Student: The target is a YbjN domain-containing protein from Pseudomonas, and its site mixes many acidic side chains with a few hydrophobic ones and some arginine. How does a binder cover such a surface without stranding charges away from water?

Target: MAGLLEIVFEDVTQEVVLPFLERVVSDAESVVSAECSEDFLVWKNGQMQLDAISVAIEFDEDLSVLVNVQGLRFMGVIVESALIRVVKYQGKFDLDVSFDERDFGLCGVDAVSALFAYSKEVAKEIEFVSCYFGMESASDEATRFFTNDVLGPLK

Starting minibinder: MKKLPFPLPKSVAKMILRDAFLWRATPVDAEVEDVGDRRTYEARFDNGRVLVVSLSKAQAEAELQ

Here is the predicted structure of the unmutated complex.
């Protein structure tokens, strides 16, 4: 049965959001679309509008920004497409990257090991980040392959 | 986002927020049920979609702080 996997950088502060988004997008072959739950024009003329996203994340309400990418690389593992979500909730941000679990079979590499390594590389840029990776919904601790540096419970 | 009839663990509230936008839908009701040591939240949206989030009771209670 196919489903989604997701890696989440939890409760990051506002100033981290754009640098992180730019970092993850730079690891992708292309950005396909972007949308915002509030009336901010984050996608214009086939291009993601970083200045609009900057204004949106300063907005005083909860919101979501969705960025669809193709060809996202995790330390040598490439997933065909991924959804990047920026979720503002009560003044803090979750940075979520989700993709189809069937992409594991395309690379022949243990994706758990690749995402674990990726999270450590990203953590060099984002201090004091709680990060977890698991099967949707990875907010449930029981569905995780890792939380921070702790592997499991799923293997 | 419409207010729901009881407070939600932080992780459940966040999932409702992100899925409301992904689904272009508004949450209209929610339920909670305990089965064993699991607490399961079920949110119904105005387009008929249902979000189900299961947490351990311990995690759910810790997040309600």
């Amino acid at each position: 049965m196919a489903g989604l996997l997701e890696i989440v950088f939890e409760d990051v502060t506002q100033e981290v959001v754009l640098p992180f988004l730019e970092r993850v997008v730079s690891d992708a072959e292309s950005v396909v679309s972007a949308e915002c739950s509030e009336d901010f024009l984050v996608w214009k003329n086939g291009q993601m509008q970083l200045d609009a996203i900057s204004v949106a994340i300063e907005f005083d309400e909860d919101l979501s920004v969705l960025v669809n990418v193709q060809g996202l690389r995790f330390m040598g593992v490439i997933v065909e497409s991924a959804l990047i979500r920026v979720v503002k909730y009560q003044g803090k941000f979750d940075l979520d990257v989700s993709f189809d679990e069937r992409d594991f079979g395309l690379c022949g590499v243990d994706a758990v090991s690749a995402l674990f390594a990726y999270s450590k590389e990203v953590a060099k840029e984002i201090e004091f980040v709680s990060c977890y990776f698991g099967m949707e919904s990875a907010s449930d601790e029981a569905t995780r392959f890792f939380t921070n540096d702790v592997l499991g419970p799923l293997k | 986002m419409k207010k729901l009839p009881f407070p939600l663990p932080k992780s459940v509230a966040k999932m409702i927020l992100r899925d409301a936008f992904l689904w272009r839908a508004t949450p209209v009701d929610a339920e909670v049920e305990d089965v064993g040591d699991r607490r399961t939240y079920e949110a119904r949206f105005d387009n008929g979609r249902v979000l189900v989030v299961s947490l351990s009771k311990a995690q759910a209670e810790a997040e309600l702080q």

Tutor: Comparing variants offers clues. Every structure and binding outcome here is predicted by modelling, not measured.

Student: Binder Phe21, in the first helix, rests against target Glu35, Cys36, Ser37, Ser64 and Leu66. After F21H, does binding go down?

Tutor: No, predicted binding goes up, making this the running best. Histidine keeps those neighbours, reaches target Val65, and hydrogen-bonds to Ser64 and the backbones of Ser37 and Ser64. A polar ring probably satisfies groups that phenylalanine merely covers.

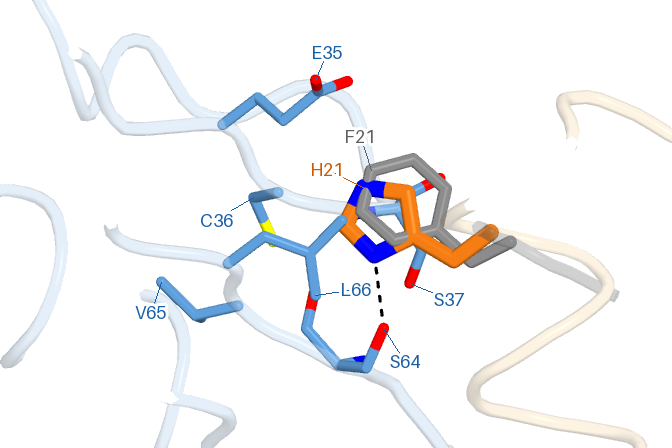
F21H beside target Glu35, Ser37 and Ser64, with the old side chain gray, the new one orange and target residues blue. Dashes in these pictures mark polar contacts in a single prediction; the text counts only contacts that most of the models share.

Student: In that helix, Ser11 grazes target Ser139, and Ala13 touches target Tyr89. Is S11K/A13L harmful or helpful?

Tutor: Harmful, the prediction says. Lys11 forms a salt bridge with target Glu10 and Leu13 still meets Tyr89, but binder Leu55 leaves target Asp140. The larger side chains may shift the fit, though neither can be singled out.

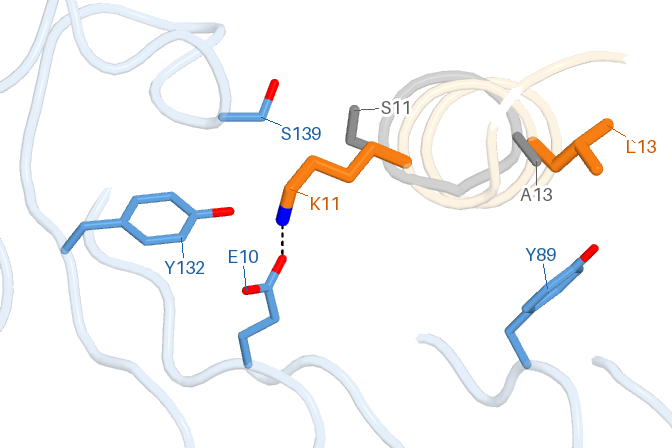
S11K/A13L with target Glu10, Tyr89 and Ser139.

Student: Further along, Lys14 pairs with target Glu10, Asp11 and Asp94, and Arg18 with target Glu6, Asp96 and Glu136. True or false: K14I/R18H binds less well than the running best.

Tutor: True, it is predicted to bind far less well. Ile14 lies against target Val87 and Tyr89, and His18 hydrogen-bonds to target Arg85, apparently poor compensation for the lost salt bridges.

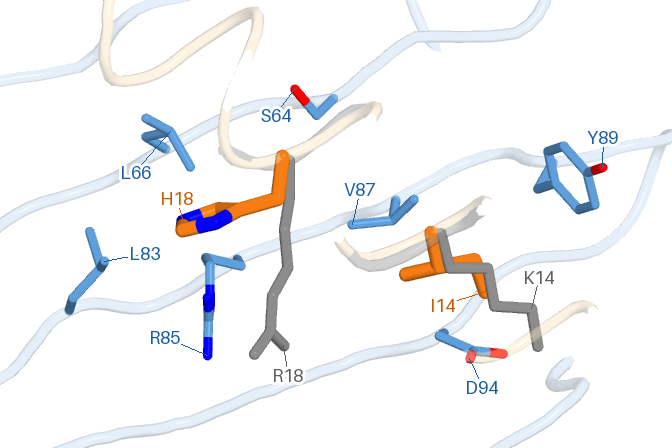
K14I/R18H with target Arg85, Val87, Tyr89 and Asp94.

Student: K14R/H21A changes that same acid-binding lysine and the histidine bonded to target Ser37 and Ser64. Does it improve affinity?

Tutor: No, computed affinity drops. Arg14 preserves the salt bridges, whereas Ala21 loses the hydrogen bonds. That suggests the alanine is responsible, although no variant isolates it.

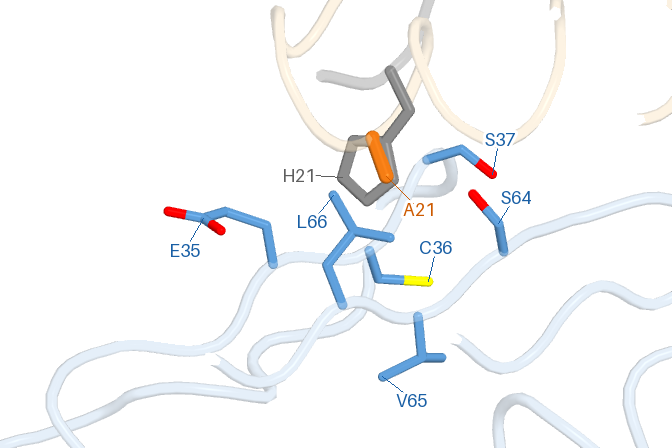
H21A with target Ser37, Ser64 and Val65.

Student: Assume R18Y alone replaces the arginine facing target Glu6, Asp96 and Glu136. Is binding predicted to drop?

Tutor: Yes, steeply. Tyrosine keeps contact with target Arg85 and Val87 but makes no salt bridges. Positive charge seems valuable here despite the nearby like charge of Arg85.

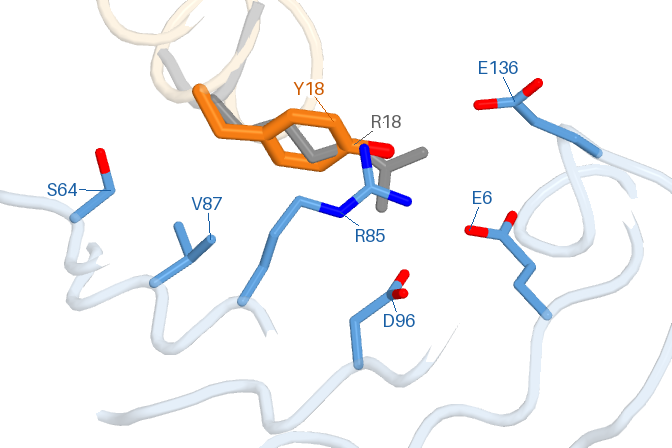
R18Y with target Glu6, Arg85, Asp96 and Glu136.

Student: Binder Met15 touches target Ser137, between the salt-bridging Lys14 and Arg18. Tell me whether K14E/M15L/R18G gains or loses affinity.

Tutor: It loses a great deal of predicted affinity. No reliable bound arrangement emerges, so its contacts are unknown. Reversing one charge and deleting another plausibly undermines attraction to the target's acids, and glycine may loosen the helix.

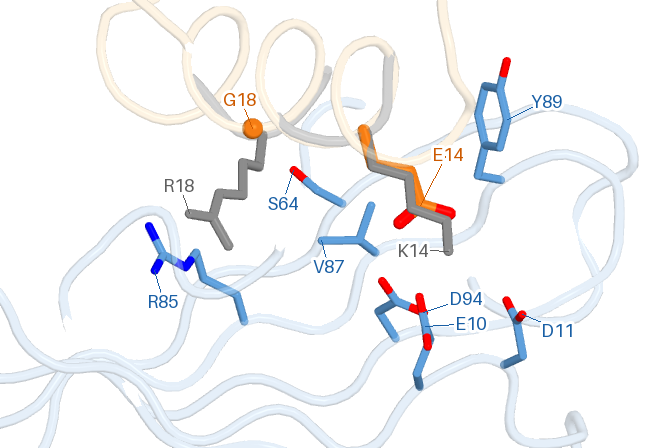
K14E/R18G overlaid on the earlier design's pose, near target Glu10, Asp11, Arg85 and Asp94.

Student: Still in the first helix, Leu17 contacts target Asp62 and Val87, and Leu22 contacts target Leu66. Does binding fall after L17I/L22E?

Tutor: No, modelled binding rises, and both swaps join the running best. Ile17 additionally reaches target Leu63 and Tyr89, while Glu22 keeps Leu66 and pairs with target Arg85. Binder Lys10 also gains a bridge to target Glu10. Closer packing, charge pairing or both could explain it.

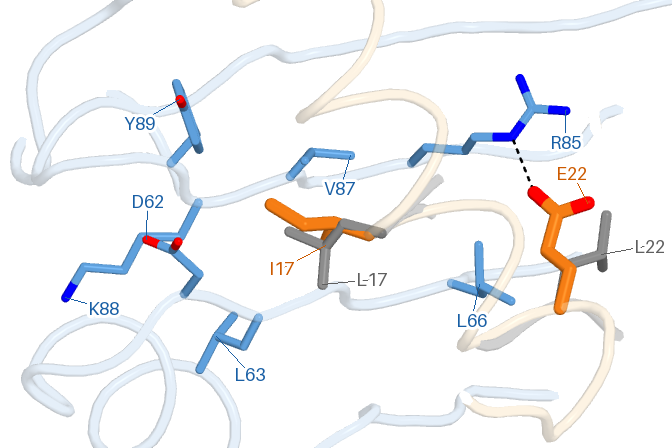
L17I/L22E with target Leu63, Leu66, Arg85 and Tyr89.

Student: Gln59, in the binder's second helix, hydrogen-bonds to the backbone of target Ser139 and Glu141. Does Q59N hurt or help?

Tutor: It is expected to hurt. Asparagine hydrogen-bonds to Glu141 but loses the backbone bonds, probably because its amide falls one carbon short.

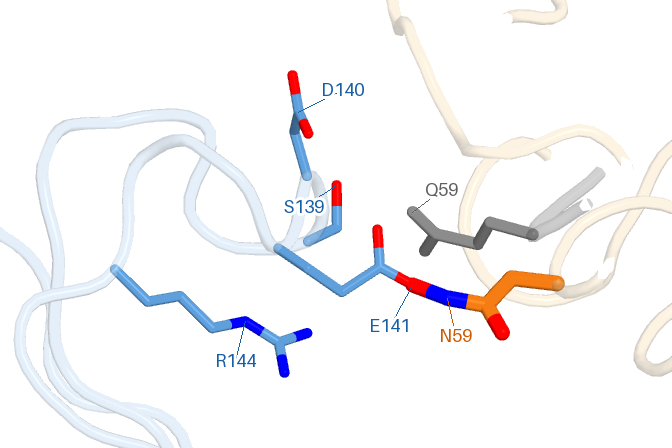
Q59N with target Ser139, Asp140 and Glu141.

Student: M1L/A13D/Q59N repeats that swap, also changing Ala13 against target Tyr89 and Met1, a loop residue without a steady partner. True or false: it binds less well.

Tutor: True, as modelled. Asp13 hydrogen-bonds to Tyr89, Leu1 stays unengaged, and Asn59 only brushes target Glu141. The shortened amide may be explanation enough.

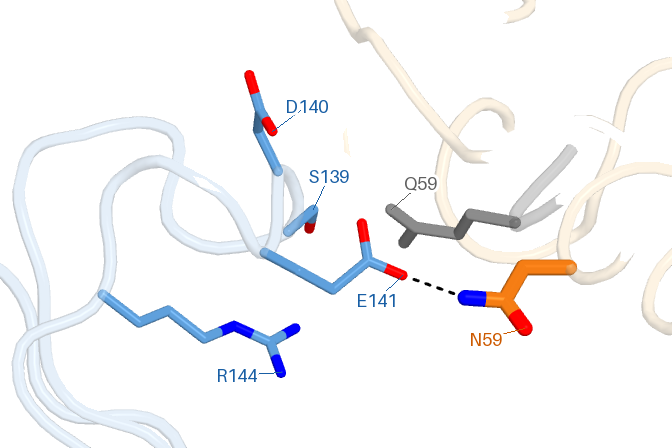
Q59N in this combination, with target Ser139, Glu141 and Arg144.

Student: Binder Phe6, in a loop, and Ala62, in the second helix, lack steady target contacts, while Met15 meets target Ser137. Does F6I/M15L/A62R improve affinity?

Tutor: Yes, predicted affinity improves, and this becomes the running best. Arg62 forms a salt bridge with target Glu141, Leu15 stays on Ser137, and Ile6 remains unengaged. Binder Arg18 also gains a hydrogen bond to Ser137. The new bridge is a plausible contributor, but the swaps arrive together.

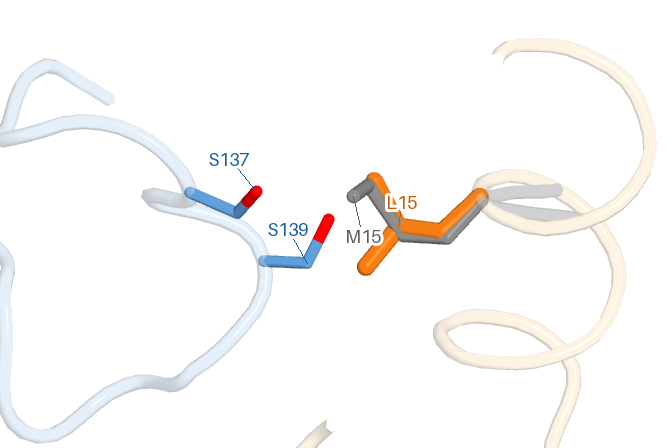
M15L with target Ser137 and Ser139.

Student: Suppose R18H comes alone, replacing the arginine that holds target Glu6, Asp96, Glu136 and now Ser137. Is binding predicted to drop?

Tutor: Yes, it is. His18 only leans on target Arg85, and binder Glu22 loses its bridge to that residue. Short and mostly neutral, histidine presumably cannot engage the acids.

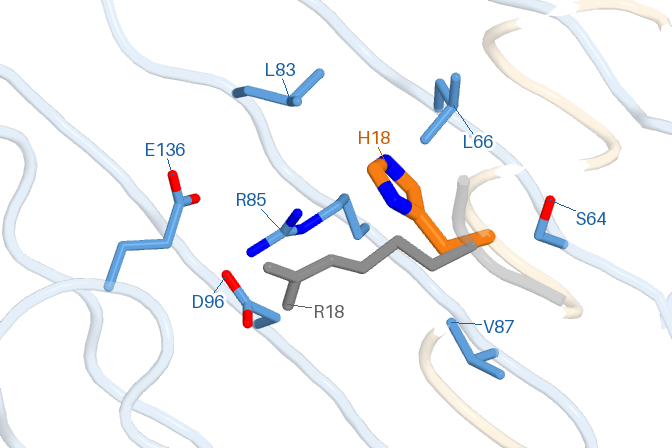
R18H with target Arg85, Asp96 and Glu136.

Student: Binder loop residue Arg24 pairs with target Glu35. In the third strand, Ser54 skims target Asp140 and Leu55 rests on it. Does R24W/S54D/L55Y gain or lose affinity?

Tutor: It loses computed affinity. Tyr55 adds a hydrogen bond to target Ser139, but Trp24 finds no steady partner and Asp54 brings negative charge near Asp140. Poorer charge matching probably outweighs the added bond.

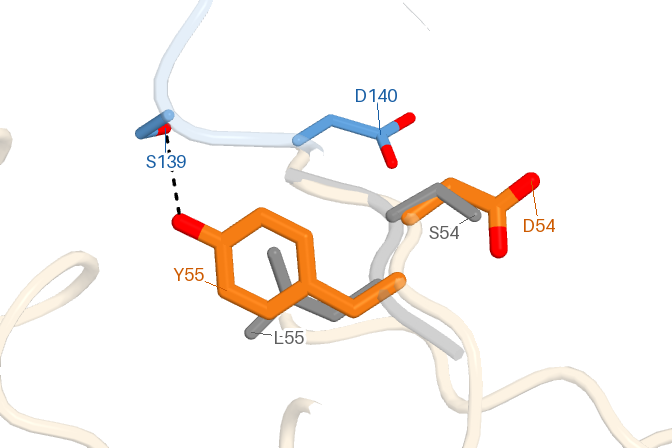
S54D/L55Y with target Ser139 and Asp140.

Student: Binder Glu22, Arg24 and second-strand Arg38 pair with target Arg85, Glu35 and Asp140, respectively. After E22V/R24Y/R38E, does binding go down?

Tutor: Yes, predicted binding falls sharply. Val22 keeps target Leu66, Tyr24 hydrogen-bonds to Glu35, and Glu38 disengages. Losing those salt bridges together is the likely cause.

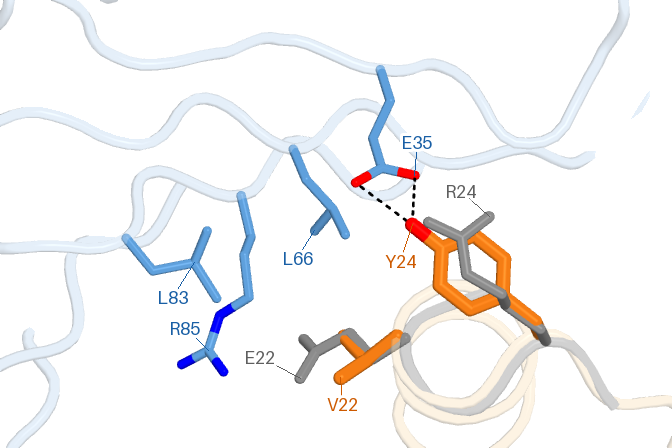
E22V/R24Y with target Glu35, Leu66 and Arg85.

Student: K14L/R24M/Q59N alters the lysine among target Glu10, Asp11 and Asp94, the arginine at target Glu35, and the backbone-binding glutamine. Harmful or helpful?

Tutor: Very harmful, by prediction. Leu14 touches target Val87, Tyr89 and Asp94 without salt bridges, Met24 has no lasting contact, and Asn59 bonds only to target Glu141, which binder Arg62 releases. Hydrophobic contact seems unable to cover these polar losses.

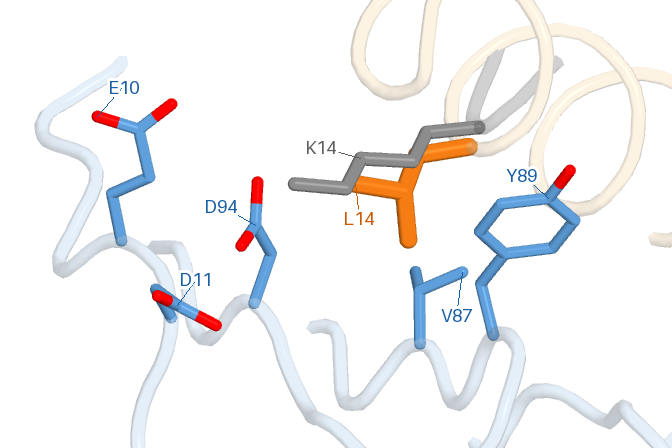
K14L with target Glu10, Asp11, Tyr89 and Asp94.

Student: True or false: Q59Y, replacing the glutamine on the backbone of target Ser139 and Glu141, weakens binding.

Tutor: True, modelled binding is weaker. Tyrosine merely grazes target Glu10 and Ser139. As with asparagine, its geometry appears unsuited to those backbone bonds.

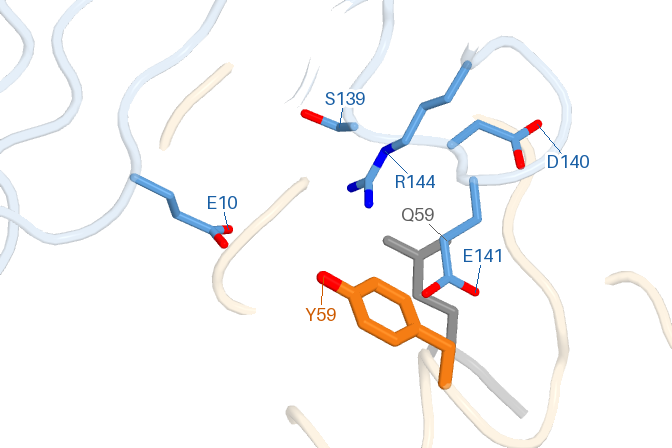
Q59Y with target Glu10, Ser139 and Glu141.

Student: Binder Leu15 sits against target Ser137. Can you tell me whether L15V improves affinity?

Tutor: No, predicted affinity is about steady, so the running best keeps leucine. Valine only skims target Ser137 and Ser139, while binder Ser11 settles against Ser139. Close packing at position 15 seems to matter little.

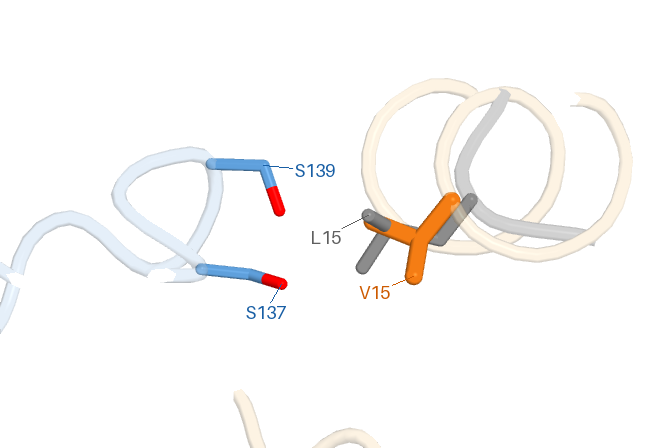
L15V with target Ser137 and Ser139.

Student: Which design is best overall?

Tutor: The one carrying F6I/M15L/L17I/F21H/L22E/A62R, predicted to bind far better than the start, with a confidently modelled interface.

Final design: MKKLPIPLPKSVAKLIIRDAHEWRATPVDAEVEDVGDRRTYEARFDNGRVLVVSLSKAQAERELQ

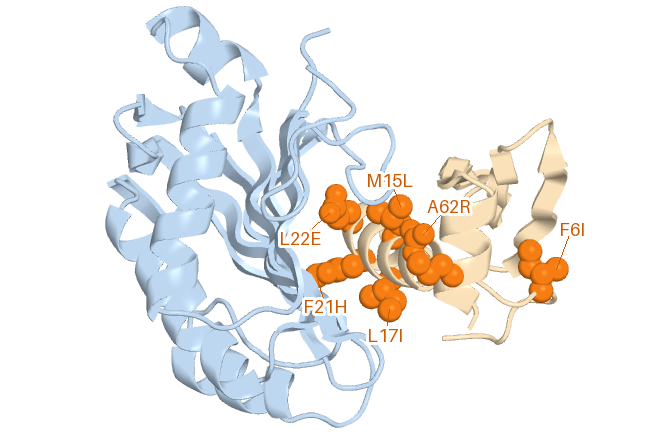
The final complex, with the target pale blue, the binder pale orange and side chains that differ from the start as orange spheres.

Student: What does this target want from a binder?

Tutor: The predictions favor long, positive side chains at binder positions 14 and 18, facing the target's acidic clusters, with the clearest evidence for Arg18. They also favor hydrogen bonders that reach the target's backbone, namely histidine at 21 and glutamine at 59. Around these, binder Ile17 supplies hydrophobic packing, Glu22 answers target Arg85, and binder Arg24, Arg38 and Arg62 meet further acids, though support for these comes only from combined swaps. Position 15 looks tolerant. Avoid trading salt bridges for hydrophobic bulk, pointing acids at acids, or changing the reach of a side chain that already bonds to the backbone.